# Substitutions in a nanobody designed against LsrG

The target was the autoinducer 2-degrading protein LsrG from Planctomycetota. The modelled site spanned a stretch of β-strand near its C-terminus and the adjoining helices.

Target sequence: MPQPEFAIAVTFEIKPEFVEQFHARILQQATDSLTKEPGCCQFDVLLDEAVPTTFFLYETYVDAAAFDAHKQTEHFADYDRAVADWVIGKSVRRLKMVSRS

Starting nanobody: QVQLVESGGGLVQAGGSLRLSCAVSGRTDSIYAMGWFRQAPGKEREFVAGINLIDDSTYVADSAKGRFTISRDNAKNSVYLQMDSLKPEDTALYYCAAARTSWIRIENWAKYMDYWGQGTQVTVSS

Predicted starting complex, target first:
Amino acid sequence: MPQPEFAIAVTFEIKPEFVEQFHARILQQATDSLTKEPGCCQFDVLLDEAVPTTFFLYETYVDAAAFDAHKQTEHFADYDRAVADWVIGKSVRRLKMVSRS
Amino acid sequence: QVQLVESGGGLVQAGGSLRLSCAVSGRTDSIYAMGWFRQAPGKEREFVAGINLIDDSTYVADSAKGRFTISRDNAKNSVYLQMDSLKPEDTALYYCAAARTSWIRIENWAKYMDYWGQGTQVTVSS
């Protein structure tokens, strides 16, 4: 089982009236990445228990080239276009995997 | 210590196309997002399009949706604005800008921009 070398952390703040649609769409994106991208190792979707409009994504990839491939997929482009008008704010962090339990 | 230089502006007839480029130099590893803005005489500067440099997600203002496309070169921290179906109301000085912060509120990109270019003029004749 390959160790992922590359991680992405995403925080979304979503317009309250679109939270249900975003929830469904991001779960589909997680499934698409895990099933269609051999280099996607993990794609977790988390909700902030105190702030129900905040989503956190934790994604891991075998390496930076696998993440480049993810960014070029048709399914990512479709997802990005679908959710853009629902987003209040977003942060994306690029992380190096230094340890995995 | 990031410098931004726009190019590709000019005079074009309505219905035509232009491609703007923003060259980024200096500490390019410290920026997380870039955007294109424009300002017509007597008007406030407005957001046109933005791109997250980590995951390449994009955002386009309603006035430009379907006509303008923001993109970047995977090998460099350079961004482009492809402008199609240009209209006289697109006439403006176009600026690129870059943010050091990873957090961006989509409705107010300008607030987060730390570096600004000098601008390139786009003039659309009828």

Numbering is sequential along each chain, with no antibody scheme. Nothing was measured, and all structures and outcomes here were computed. Each round modified the parent sequence, meaning the best design up to that point, and was compared with it.

## Round 1: S102G and N108R

These CDR3 substitutions ranked far worse than the parent sequence. The binder's Ser102 had hydrogen-bonded to target Ser91, whereas glycine only grazed the strand and may have loosened the loop. Binder position 108 made no consistent contact with either side chain.

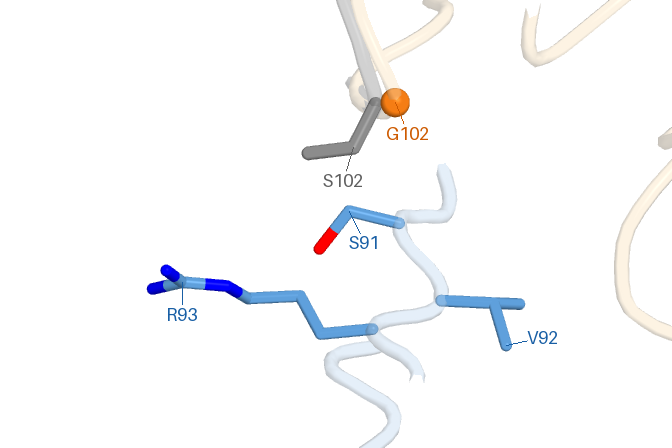
S102G beside target Ser91, Val92 and Arg93, with the old side chain gray, the new one orange and target residues blue. In every panel, a dashed line is a polar contact in that particular model; only those that persist from model to model count as bonds in the text.

## Round 2: D55T, W103R and I106Y

The calculation strongly disfavored this set and could not place it reliably. In CDR2, Asp55 had formed a salt bridge with target Lys90, which neutral threonine cannot do. In CDR3, Trp103 had covered target Thr11, Glu13 and Gly89 through Ser91, while Ile106 had rested against target Val87 and Ile88.

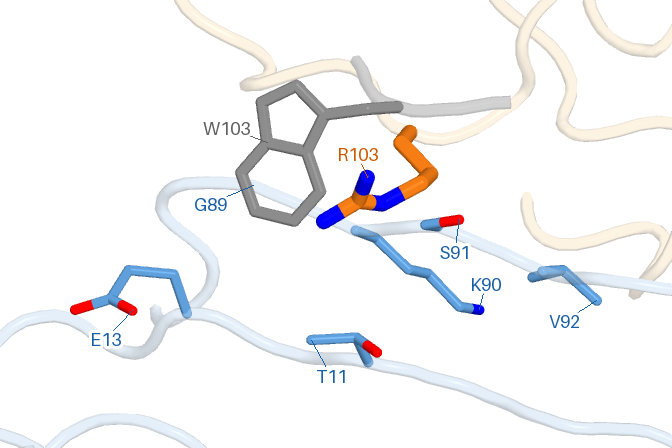
W103R overlaid on the parent's pose, near target Thr11, Glu13 and Ser91.

## Round 3: D55E, S57F and S102A

This variant scored far below the parent sequence, and its binding mode was uncertain. Glutamate kept the charge at binder position 55 but lengthened its reach. The other substitutions removed hydroxyls that had bonded to target Lys90 (from Ser57 in CDR2) and Ser91 (from Ser102).

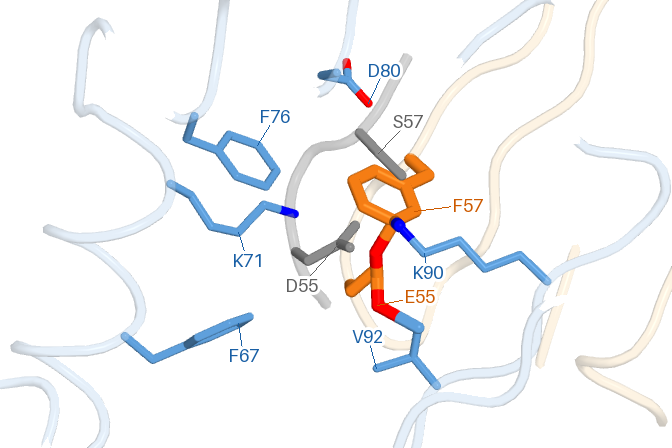
D55E and S57F near target Phe76, Asp80 and Lys90.

## Round 4: W103R, R105Y and I106Y

This CDR3 set was predicted to stabilize the complex and became the parent sequence. The binder's Tyr105 lay against target Ile88 and Gly89, which arginine had only brushed. Tyr106 kept the backbone hydrogen bond to target Ile88 and contacted Val87 and Lys90. Arg103 retained only target Ser91, and Ser102 moved its hydrogen bond to the backbone of target Val92.

The new rings plausibly made up for the lost tryptophan by covering nonpolar surface. Since W103R and I106Y were shared with round 2, the difference came from keeping Asp55, adding Tyr105, or both.

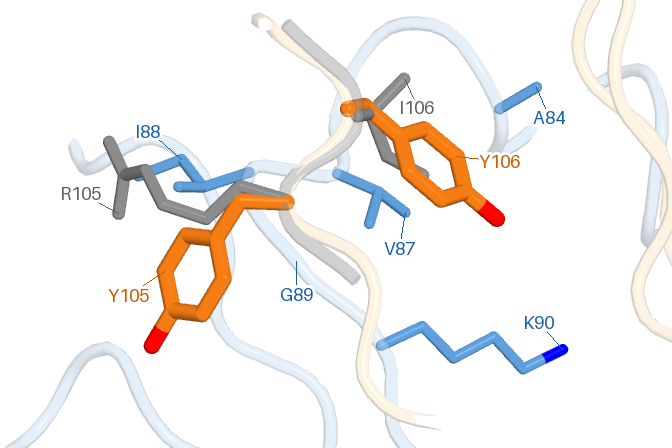
I106Y and R105Y along target Val87, Ile88, Gly89 and Lys90.

## Round 5: D56V and S102T

The pair ranked worse. In CDR2, Val56 still touched target Lys71 but lacked aspartate's salt bridge, a likely cost even though a like-charge approach between binder Arg72 and that lysine also disappeared. The binder's Thr102 bonded to target Val92 backbone to backbone.

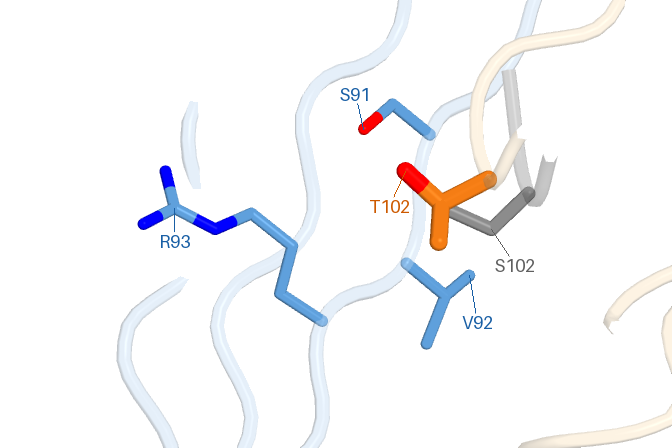
S102T beside target Ser91, Val92 and Arg93.

## Round 6: Y59L, Y106Q and E107Y

These substitutions were predicted to destabilize the complex greatly, and no dependable pose emerged. They removed the CDR2 ring resting on target Ala84 and the CDR3 ring against target Val87 and Lys90, perhaps giving up too much packing. The binder's Glu107 had hardly reached target Ile88.

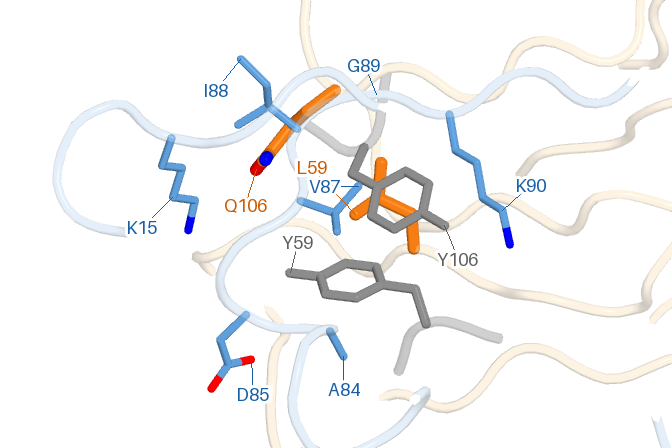
Y106Q and Y59L near target Ala84, Val87 and Lys90.

## Round 7: T58S and I104F

This variant scored below the parent sequence. Both backbone hydrogen bonds survived, from CDR2 position 58 to target Asp80 and from CDR3 position 104 to target Lys90. However, binder Asn52 lost target Val92 and binder Tyr105 lost target Gly89. Replacing β-branched side chains may have shifted the loops.

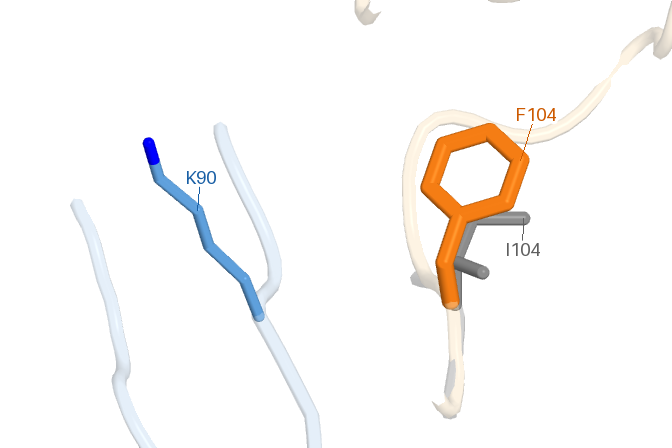
I104F next to target Lys90.

## Round 8: D55G, Y59A and S102A

The trio ranked far worse, with no trustworthy placement. It stripped away the binder's carboxylate facing target Lys90, its ring on target Ala84 and its hydroxyl near target Val92. Any of these losses could have mattered.

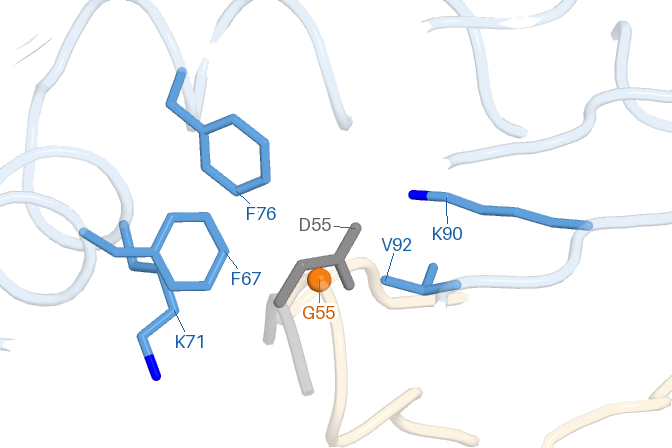
D55G overlaid on the parent's pose, near target Phe67, Lys90 and Val92.

## Round 9: R100K and S102Y

The calculation favored this CDR3 pair, and it was carried forward. The binder's Tyr102 lay across target Ser91 and Arg93, where a ring offers much more surface than serine. Position 100 had no persistent target contact before or after, so the tyrosine was the likelier contributor, although it was not tested alone.

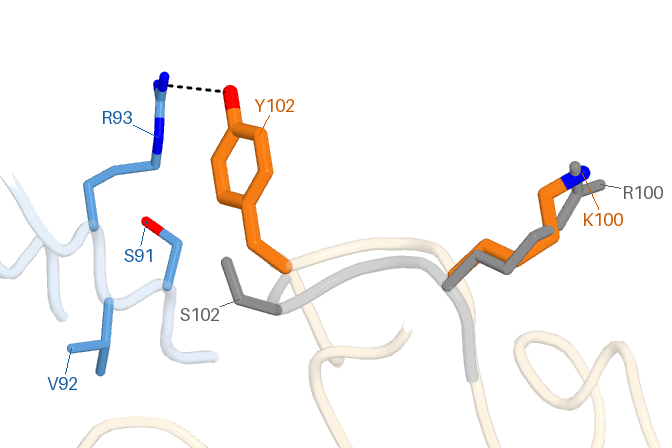
S102Y and R100K, shown with target Ser91, Val92 and Arg93.

## Round 10: Y32D and N108R

This pair scored far below the parent sequence and could not be positioned with confidence. Neither Tyr32 in CDR1 nor Asn108 in CDR3 had consistently touched the target, so the contacts did not explain the result.

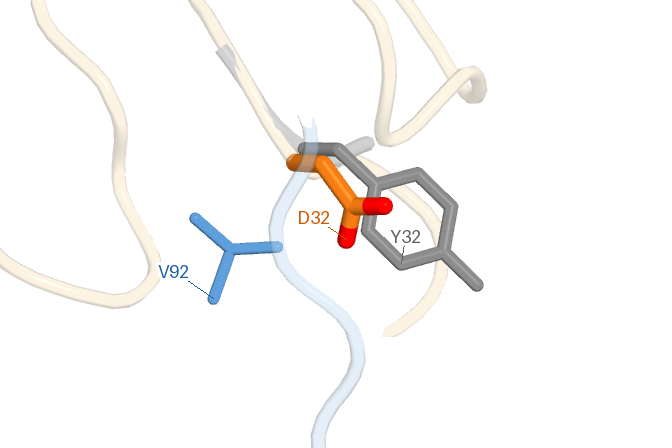
Y32D, shown with target Val92.

## Round 11: Y32D and D55T

The combination was strongly disfavored, and its pose was unresolved. Binder Asp55 had paired with target Lys90 and leaned on Val92, so losing its charge was a plausible cause. Y32D, though, had also appeared in the previous round.

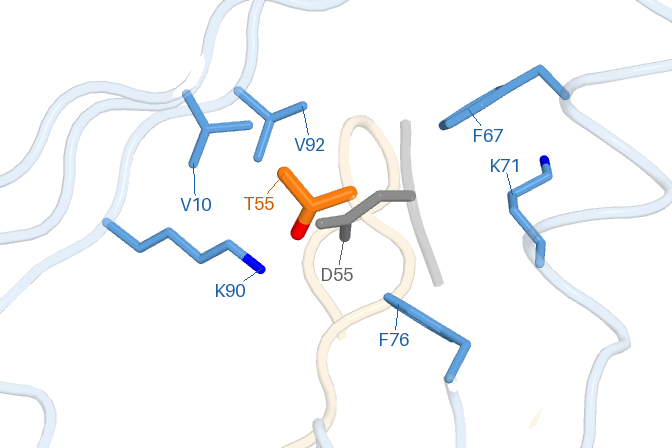
D55T overlaid on the parent's pose, among target Phe67, Phe76, Lys90 and Val92.

## Round 12: D55T and N108R

These substitutions ranked far worse, again without a reliable pose. The charge facing target Lys90 was gone even though binder Tyr32 was intact. Every pairing of Y32D, D55T and N108R had now fared badly, so no single one accounted for all the losses.

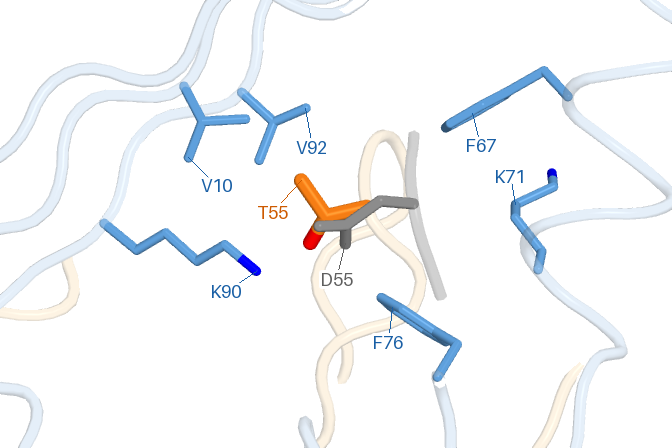
D55T overlaid on the parent's pose, with target Val10, Lys90 and Val92.

## Round 13: N52D, D55T and N108R

A large destabilization was predicted for this set. In CDR2, Asp52 took over the salt bridge to target Lys90, and Thr55 hydrogen-bonded to the same lysine. The loop gained contacts with target Phe67 and Val87, but binder Asp56 lost its packing against target Lys71 and Thr58 lost its backbone bond to target Asp80. Relocating the charge was not enough, at least with the noncontacting Arg108 present.

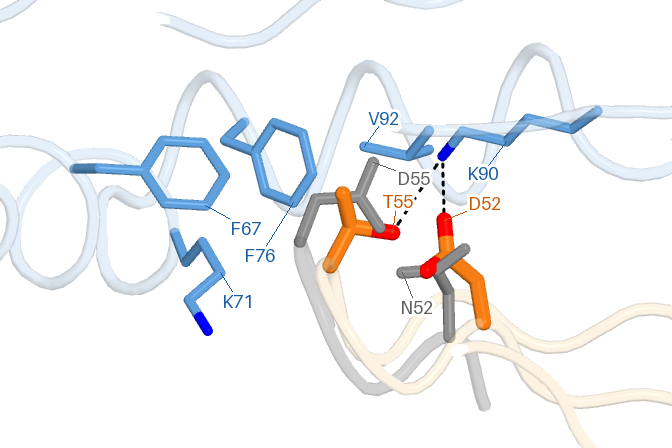
D55T and N52D around target Lys90 and Val92.

## Round 14: N52F and Y59K

This CDR2 pair scored above the parent sequence and replaced it. The binder's Phe52 kept asparagine's contact with target Val92 and added Lys90, whose long aliphatic stem suits a ring. Lys59 still touched target Ala84 and gained a salt bridge with Asp85. Binder Ile54 also reached target Arg93, and Tyr106 settled against target Ile88. Either substitution could have driven the gain.

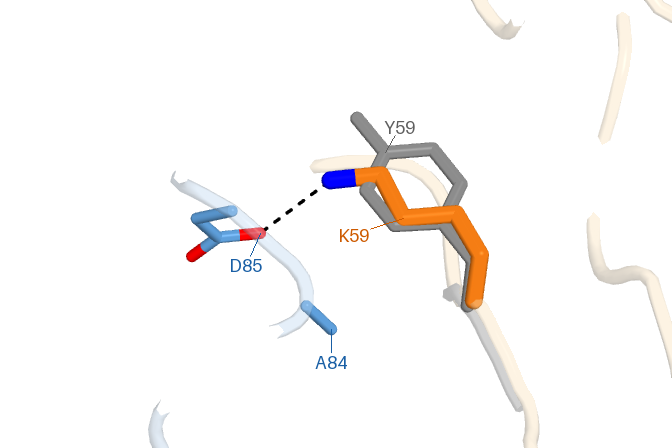
Y59K beside target Ala84 and Asp85.

## Round 15: F52L and S57V

The calculation strongly disfavored this pair. The binder's Leu52 touched target Lys90 but no longer Val92. Val57 traded serine's hydrogen bond to that lysine for contact with target Phe76 and Asp80. Binder Thr58 lost its bond to target Asp80, and Tyr106 left Lys90. New backbone bonds to target Lys71 and Ala84 apparently did not compensate.

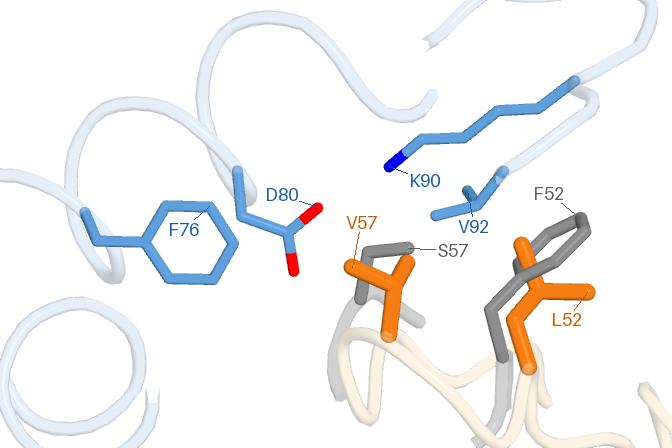
S57V and F52L among target Phe76, Asp80, Lys90 and Val92.

## Round 16: Y102E and Y106R

This variant ranked far worse, and its placement was doubtful. Charged side chains replaced the CDR3 rings lying against target Ser91 and Arg93 at one end and Val87, Ile88 and Lys90 at the other. Lost packing, or repulsion between the new arginine and target Lys90, may have been responsible.

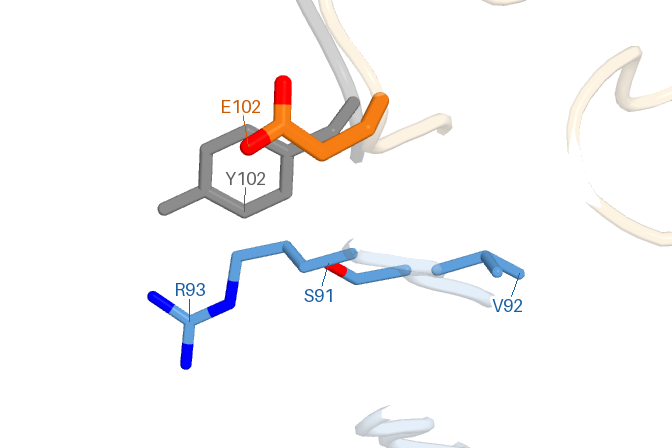
Y102E beside target Ser91, Val92 and Arg93.

## Round 17: F52Y, I104E and E107I

The set scored far below the parent sequence and gave no convincing pose. It added a hydroxyl to the binder ring against target Lys90 and Val92, and replaced the peripheral Glu107. It also put glutamate at binder position 104, whose backbone had bonded to target Lys90. Glutamate favors strand geometry less than isoleucine, which may have contributed.

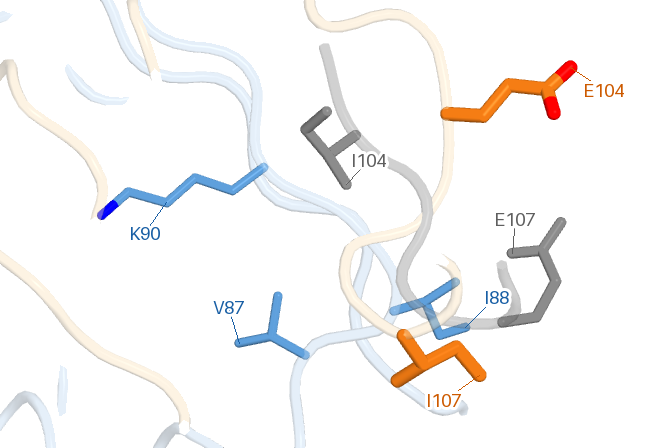
I104E and E107I near target Val87, Ile88 and Lys90.

## What the predictions favor against LsrG

The best design came from round 14 and carried N52F, Y59K, R100K, S102Y, W103R, R105Y and I106Y. It ranked far better than the start, with a confidently predicted interface.

Final nanobody: QVQLVESGGGLVQAGGSLRLSCAVSGRTDSIYAMGWFRQAPGKEREFVAGIFLIDDSTKVADSAKGRFTISRDNAKNSVYLQMDSLKPEDTALYYCAAAKTYRIYYENWAKYMDYWGQGTQVTVSS

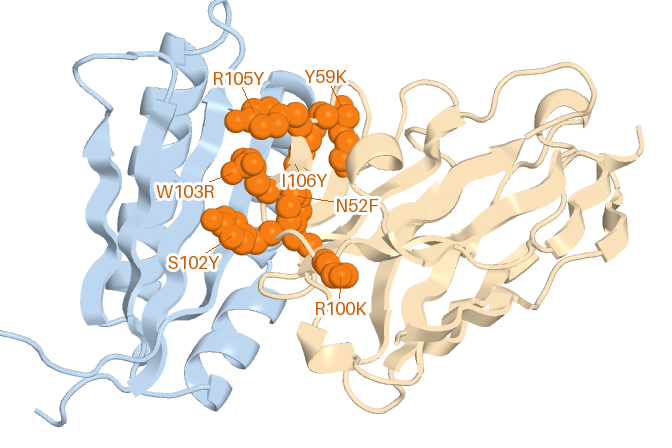
The final complex, with the target pale blue, the binder pale orange and side chains that differ from the start as orange spheres.

The predictions favored a CDR3 running along the target strand, with backbone hydrogen bonds from binder positions 102, 104 and 106 to target Val92, Lys90 and Ile88. Tyrosines at 102, 105 and 106 covered that strand, with isoleucine retained at 104.

In CDR2, they favored Phe52 and Ile54 against target Val92, Asp55 and Ser57 as polar partners for target Lys90, and Thr58 with its backbone bonded to target Asp80. Complementary charges completed the site, with binder Asp56 facing target Lys71, and binder Lys59 and framework Lys65 facing target Asp85.

No substitution was tested alone, so the cautions apply to combinations. The predictions argued against replacing the binder's Asp55, removing the Ser57 hydroxyl, or exchanging Tyr102 and Tyr106 for polar or charged side chains. Variants carrying Y32D or N108R also ranked far worse, so a position without target contacts was not necessarily safe to change.